The chemical problem at this site was how to grip a surface made largely of leucine, valine, glycine and aromatic residues on β-strands, with only a scattering of polar groups. The target was the lipid A palmitoyltransferase PagP from Betaproteobacteria, and the starting design was a helical minibinder of 64 residues. Both the structures and the effects described here came from a structural model, so they are plausible predictions that no experiment has checked.

Target sequence: MRILSTTGRLLLAGSLALPLGSARADAPEAPAPGFFNRVQQRVESTWRDGQTELYVPLHTRHMRWAYTREQIDGYNETPLGLGLGRGRYDANGDWHGLYVMGFQDSHFKPEYMFGYGYKTYWPVSGALKAGLGYTAFLTTRSDIAHYTPIPGILPIASLEYERFSLDATYVPGGKGNGNILFIWSKVRF

Starting binder sequence: QSPFSEESFKNFAITVHVKFIILVAKEFGISKETVEEEVKKLMKKYKPDPETRKEIEELLKELQ

The predicted pose of the binder on its target:
């Protein structure tokens, strides 16, 4: 027996009549969730059901074949920064994370990131597991359009032991730009 | 001057890195001497203010 009363139906019908966005004749059947609905569901469940995670930047390695010694001598390869996020493991044991991060970039200028990550794992030994995945993010830099957010996607390689992980990404590029290995640690609480 | 100044962020981030080093050391059985060496490198590079330096020294005492 349904418990939805006539009063409940009247309250639902009393919402703002801005039907303009719903004037289209949509199919009556219940559609499968679209791409954006699936993304929204993953983000919401990660926030709601996740555990708090601390991100600690460790190293930025400029590939020595892509940069001159003089360039590297002027760059910051030990970034100071931190990040915070929520992380959840799904039924397959895959990690989903939401994070914000602030750190000094290669030129000692602030860079801020907000993103979503995914990693899948396989066992290595005991509690040690290795993972691969990616992160999709928005980043801001002081030298780009007054901190205008720039979208990006980068791969993640990971070694995880219990609540600790050591993660790396590679930023592709050409001579004198990109080709950077960025290494961070993450602690789950 | 500002509580969100570049200097305040630096001092906070150094403290977070020190706490992280200590957490790793406790989990993996890393010696007190090694932790102190790594923390000394951070302090030499980033030169935290006197209040932050004192806080870091207190954190190291708890490592025992």
């Amino acid at each position: 027996m349904r418990i939805l009363s006539t009063t409940g139906r009247l309250l639902l019908a009393g919402s703002l009549a801005l039907p303009l966005g719903s004037a289209r004749a949509d199919a009556p059947e219940a559609p499968a969730p679209g791409f954006f609905n699936r993304v929204q569901q993953r983000v919401e469940s990660t926030w709601r059901d996740g555990q708090t995670e601390l991100y600690v930047p460790l190293h930025t390695r400029h590939m020595r074949w892509a940069y001159t010694r003089e360039q590297i001598d002027g760059y910051n390869e030990t970034p100071l920064g931190l990040g915070l996020g929520r992380g959840r493991y799904d039924a397959n044991g895959d990690w989903h994370g939401l994070y914000v991060m602030g750190f000094q970039d290669s030129h000692f200028k602030p860079e801020y990131m907000f993103g979503y990550g995914y990693k899948t794992y396989w066992p290595v030994s005991g509690a040690l597991k290795a993972g691969l995945g990616y992160t999709a993010f928005l980043t801001t830099r002081s030298d780009i359009a007054h901190y205008t957010p720039i979208p990006g996607i980068l791969p993640i390689a990971s070694l995880e032991y219990e609540r600790f992980s050591l993660d790396a990404t590679y930023v592709p590029g050409g001579k004198g730009n990109g080709n950077i290995l960025f290494i961070w640690s993450k602690v789950r609480f | 001057q500002s509580p969100f100044s570049e200097e305040s962020f630096k001092n906070f981030a150094i403290t977070v890195h020190v706490k992280f080093i200590i957490l790793v050391a406790k989990e993996f059985g890393i010696s007190k001497e090694t932790v102190e060496e790594e923390v000394k490198k951070l302090m030499k590079k980033y030169k935290p203010d006197p209040e932050t330096r004192k806080e870091i020294e207190e954190l190291l005492k708890e490592l025992q």

The binder's first helix lay across the target's strands, from around G81, L82 and G102 at one end, past V56 and S185, to Y161 and F164 at the other. Its second helix met the target loop carrying T78 and L80. Each mutant carried a single change and was compared with the parent, meaning the best design up to that point.

## Mutant 1: L23E

L23E rendered the binder far less potent at binding the target, as the model predicted it. In the parent, L23 on the first helix rested against the target's F164, whereas the mutant could not be placed on the target with any confidence. Glutamate put a charge where a greasy side chain had met an aromatic ring, and the cost of stripping water from that carboxylate was a likely reason. The change was dropped.

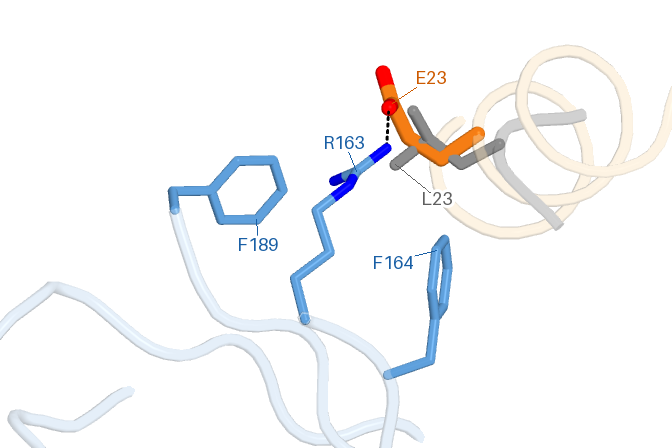
L23E near target residues R163, F164 and F189, with the old side chain in gray, the new one in orange and the target's residues in blue. Throughout, dashed lines are the polar contacts of just the one model drawn; the description keeps to bonds found in a majority of the models.

## Mutant 2: E38R

Relative to the parent, E38R seemed in the model to disfavor complex formation. E38, on the binder's second helix, had made no consistent contact with the target, yet with arginine there the bound arrangement became uncertain. The contacts did not explain this. Reversing a charge might have disturbed the binder's own helices, but that was conjecture, and the glutamate stayed.

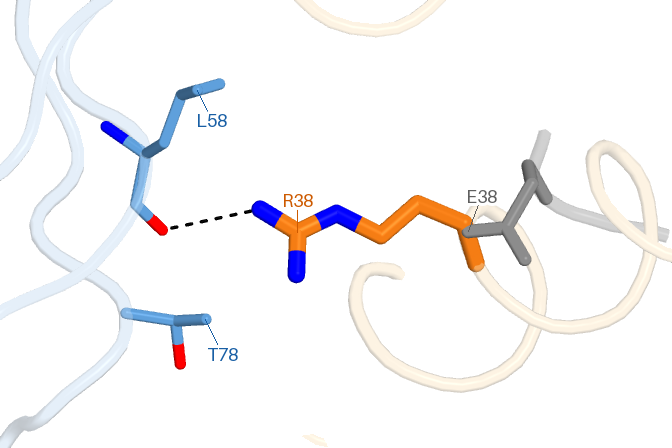
E38R shown with target residues L58 and T78.

## Mutant 3: H17G

What H17G did to predicted binding was weaken it severely. H17, midway along the first helix, had leaned on the target's V56 and L80 and made a hydrogen bond to the backbone of G81. The glycine mutant had no reliable docking arrangement. Removing the side chain gave up both the nonpolar contact and the polar anchor, and glycine also tends to loosen a helix, so several losses may have added up. H17 was retained.

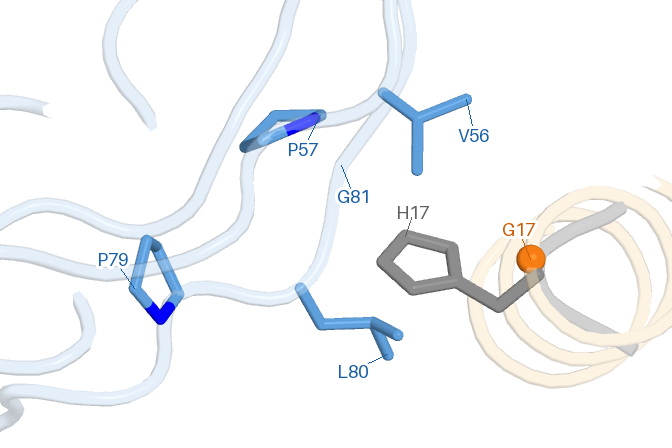
H17G, with the mutant overlaid on the parent's pose, beside target residues V56, P57, P79, L80 and G81.

## Mutant 4: F20M

For the F20M mutant, we expected binding to be much weaker than the parent's. The binder's F20, about a helical turn beyond H17, had lain across the target's V56, S185 and V187. With methionine, the model found no convincing way to seat the binder. Methionine is hydrophobic too, so greasiness alone was evidently insufficient, and a flexible chain probably made a poor substitute for a flat, rigid ring on these strands. The change was discarded.

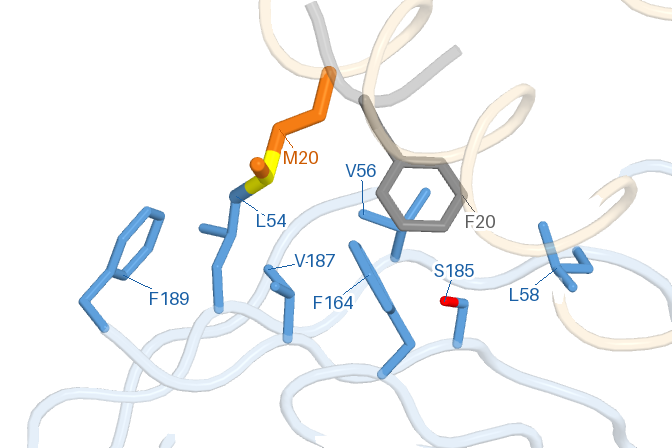
F20M among target residues L54, V56, L58, F164, S185, V187 and F189.

## Mutant 5: A13S

Per the model, A13S probably boosted affinity for the target. A13, on the first helix, had touched the target's L80; serine kept that contact and reached G81 as well. Because glycine has no side chain, it leaves a shallow place on a strand, and a slightly larger binder residue may have filled this one more snugly. No hydrogen bond to the target appeared, so a closer fit was the simpler reading. This mutant became the parent.

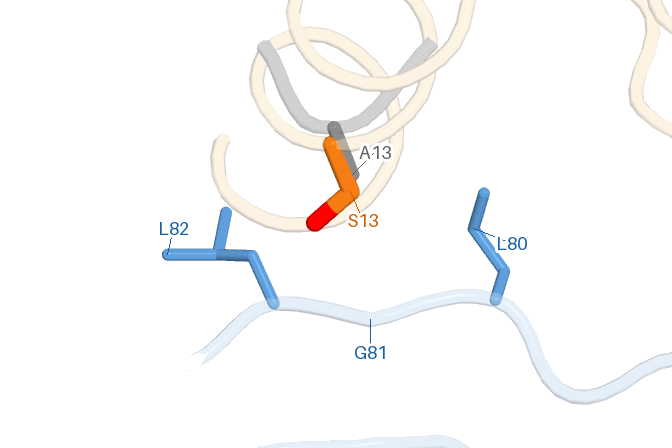
A13S beside target residues L80, G81 and L82.

## Mutant 6: V24Y

V24Y left the binder less potent at binding the target in the prediction. In the current parent, V24 on the first helix sat against the target's F164, and tyrosine met that same residue without finding another partner. The contacts therefore gave no clear cause. Possibly the large ring fitted awkwardly among the binder's L23, E27 and F28, which already gathered around F164. Valine was kept.

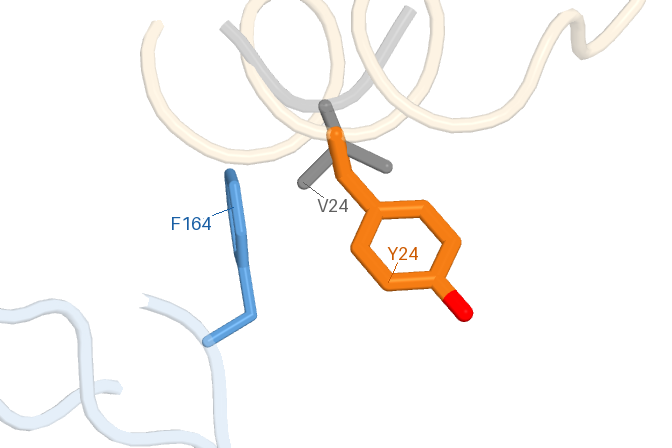
V24Y next to the target's F164.

## Mutant 7: E27D

Compared with the parent, E27D appeared to strongly disfavor the modelled complex. The binder's E27, toward the end of the first helix, had a mixed environment: it lay against the target's F164 and formed a salt bridge with R163, but was also close to the like charge of E162. With aspartate, no dependable pose emerged. The charge was unchanged, which pointed to geometry. A side chain shorter by one methylene might have fallen short of R163 and offered less to F164, and aspartate is also a poorer helix former. E27 remained.

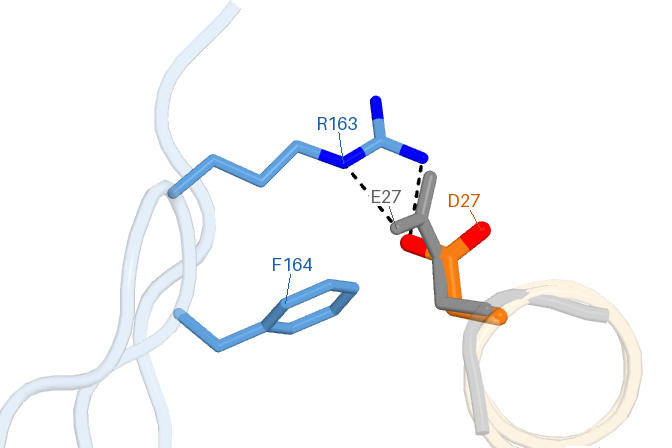
E27D with target residues R163 and F164.

## Mutant 8: Y46F

The computed effect of Y46F on binding was to strengthen it. Y46, on the second helix, had made a hydrogen bond to the backbone of the target's T78 while resting on L80. Phenylalanine gave up that bond and settled against both T78 and L80. A hydroxyl must shed water to bond at an interface, and this one may not have repaid the cost, or may have held the ring away from its best position. The change was carried forward, so the parent now had both A13S and Y46F.

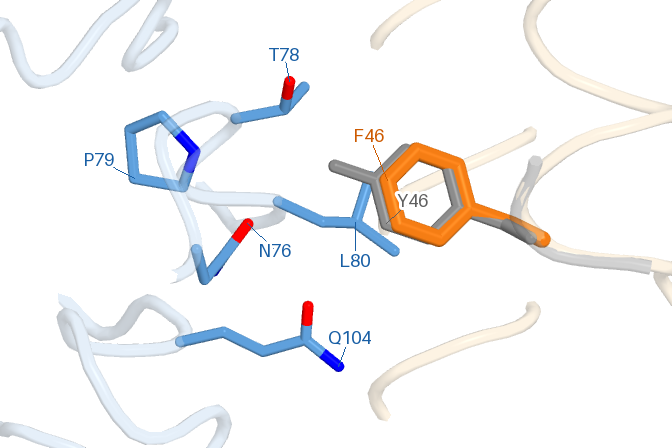
Y46F near target residues N76, T78, P79, L80 and Q104.

## Mutant 9: H17T

With H17T, expected binding fell far below the parent's. The binder's histidine had still been contacting the target's V56 and L80 and bonding to the G81 backbone, and threonine left the model unsure where the binder belonged. Threonine can form hydrogen bonds, but it is short and branched close to the main chain. Taken with the glycine mutant, this suggested that the position needed the reach and flat shape of histidine, which stayed.

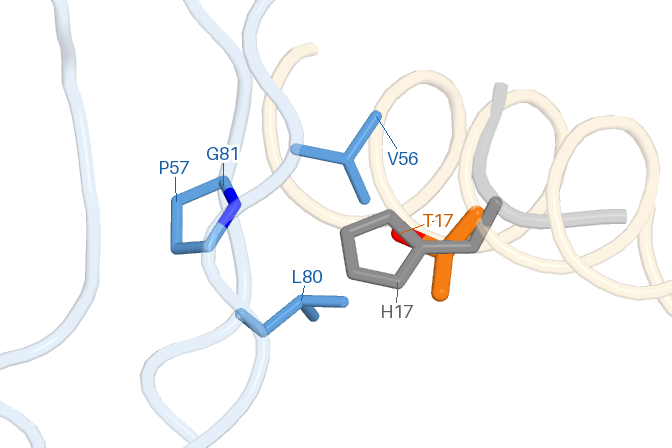
H17T alongside target residues V56, P57, L80 and G81.

## Mutant 10: K45I

According to the model, K45I probably lowered affinity by a wide margin. K45, on the binder's second helix, had made a hydrogen bond to the target's T78, and the isoleucine mutant yielded no trustworthy complex. Isoleucine has neither the length nor the polar tip of lysine, either of which might have mattered for meeting this loop. The change was not adopted.

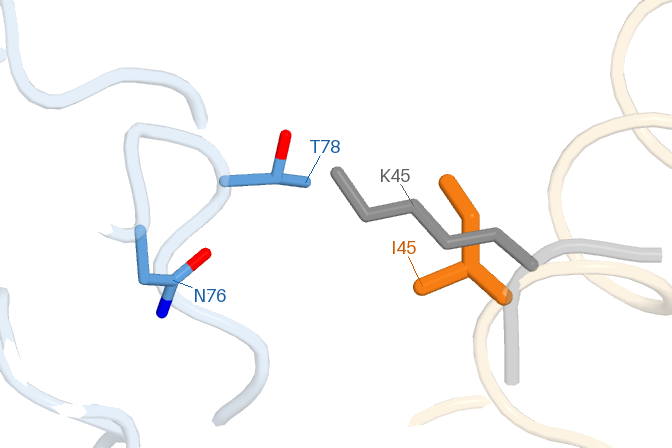
K45I, with the mutant superimposed on the parent's pose, near target residues N76 and T78.

## Mutant 11: K45Y

K45Y made the binder much less potent in the model. Again the parent's hydrogen bond from K45 to the target's T78 gave way to a complex that could not be modelled with assurance. Tyrosine is long and can donate a hydrogen bond, so those properties alone did not seem sufficient. Both replacements lacked the flexibility and positive charge of lysine, and the two mutants could not tell these apart. Lysine was kept.

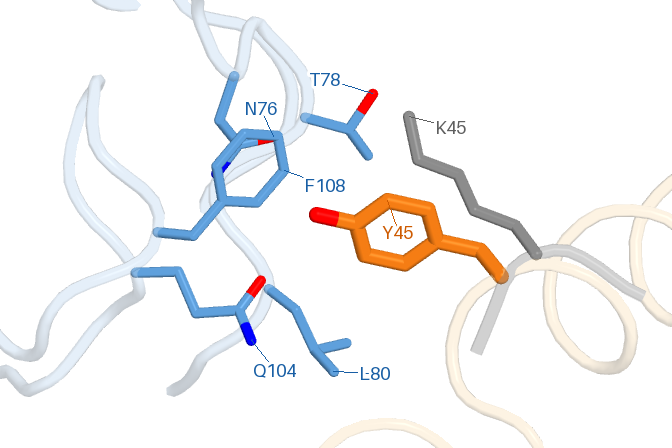
K45Y, with the mutant laid over the parent's pose, near target residues N76, T78, L80, Q104 and F108.

## Mutant 12: F9Y

Set against the parent, F9Y seemed to make the predicted complex less favorable. F9, near the start of the first helix, had covered the target's G81, L82 and G102. Tyrosine kept all of that and added hydrogen bonds to the backbone of L82 and G102, so the contacts alone did not account for the outcome. Backbone groups in a β-sheet are usually already paired with one another, and they may have offered little return for burying a hydroxyl. F9 was left in place.

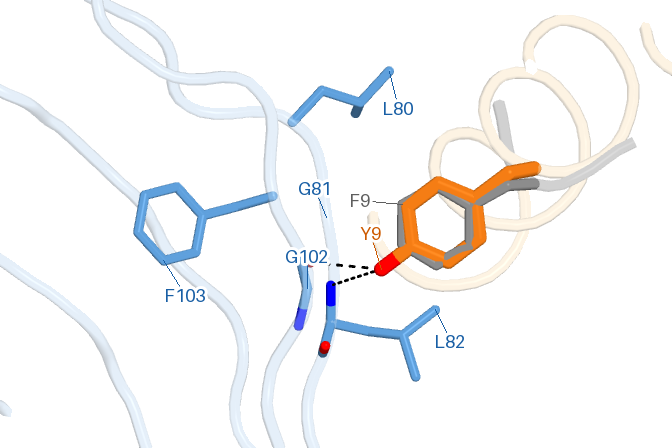
F9Y with target residues L80, G81, L82, G102 and F103.

## Mutant 13: F12K

What F12K did to modelled binding was weaken it. The binder's F12, on the first helix, had lain against the target's L82, which lysine only grazed. The binder's neighboring F9 also shifted its contacts, losing L82 and picking up the target's F103. The charged, slender side chain thus left L82 poorly covered, and the new contact apparently did not compensate. The parent was unchanged.

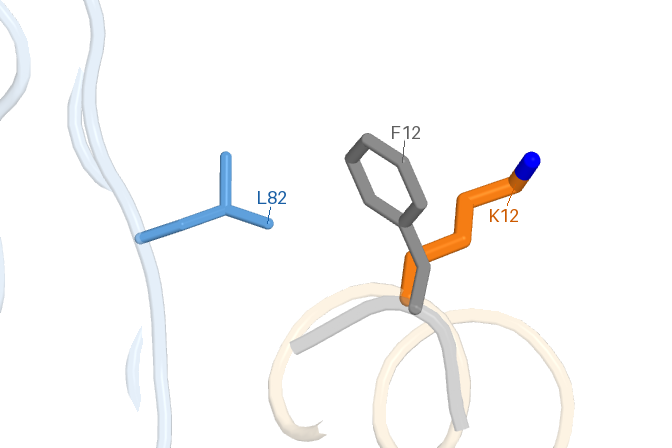
F12K beside the target's L82.

## Mutant 14: V16A

For V16A, we expected much weaker binding than the parent's. V16, on the first helix, had nestled against the target's L54 and L82, and the alanine mutant had no well-defined position on the target. Alanine is nonpolar and comfortable in a helix, so the likeliest cause was lost volume, leaving a gap against the leucines. Valine was retained.

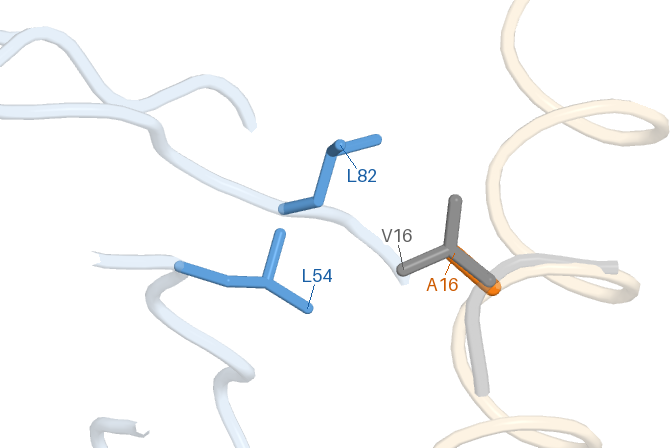
V16A with target residues L54 and L82.

## Mutant 15: F20H

In the model, F20H probably raised affinity for the target. The binder's F20 had contacted the target's V56, S185 and V187. Histidine let go of V187, stayed against V56 and S185, and added a hydrogen bond to S185. This agreed with the methionine mutant if the position called for a flat ring: histidine preserved that shape and also supplied a partner for a serine in otherwise greasy surroundings. The change was kept.

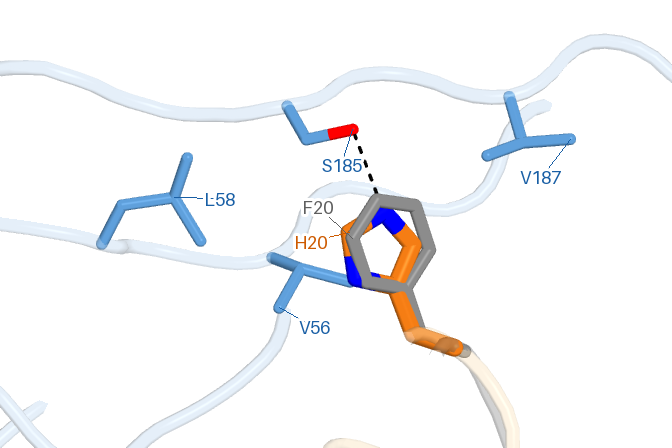
F20H near target residues V56, L58, S185 and V187.

## The final design

The best design overall carried A13S, F20H and Y46F. It was predicted to bind far better than the starting design, and its interface was modelled with confidence.

Final binder sequence: QSPFSEESFKNFSITVHVKHIILVAKEFGISKETVEEEVKKLMKKFKPDPETRKEIEELLKELQ

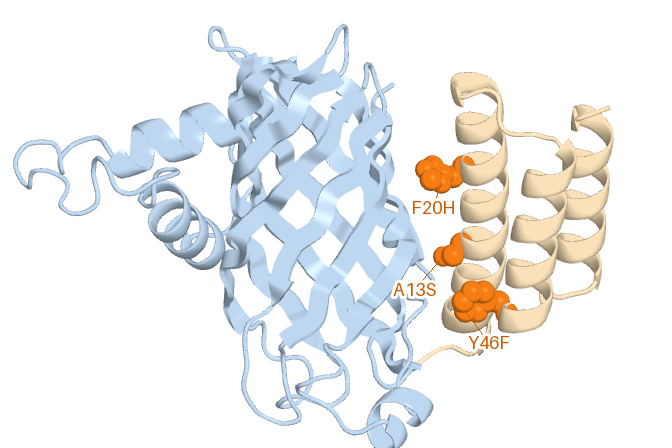
The whole final complex, with the target in pale blue, the binder in pale orange and the side chains that differ from the start as orange spheres.

## What the target wanted

The predictions favored a closely fitted first helix. At one end, binder positions 9 and 12 did best with phenylalanine over the target's G81, L82 and G102, and position 16 needed the bulk of valine against L54. Serine suited position 13, beside the target's L80 and G81. In the middle, histidine was preferred at both 17 and 20, where a flat ring could lie on the target's V56 and make a hydrogen bond, to the G81 backbone and to S185 respectively. Around the target's F164, the model favored leucine at 23, compact valine at 24 and the longer acid, glutamate, at 27. The binder's K10, I14 and F28 also touched the target but were never varied.

On the second helix, the predictions favored phenylalanine at 46 against the target's T78 and L80, and lysine at 45, although in the final model that lysine simply rested on T78 without its hydrogen bond. Glutamate was preferred to arginine at 38, for reasons that remained unclear.

The model argued against putting charges on the nonpolar contacts at binder positions 12 and 23, shortening the side chains at 16, 17 and 27, enlarging 24, and trading the ring at 20 for a flexible chain. Nor were hydrogen bonds a benefit in themselves: at both 9 and 46, phenylalanine was predicted to bind better than a tyrosine that bonded to the target's backbone.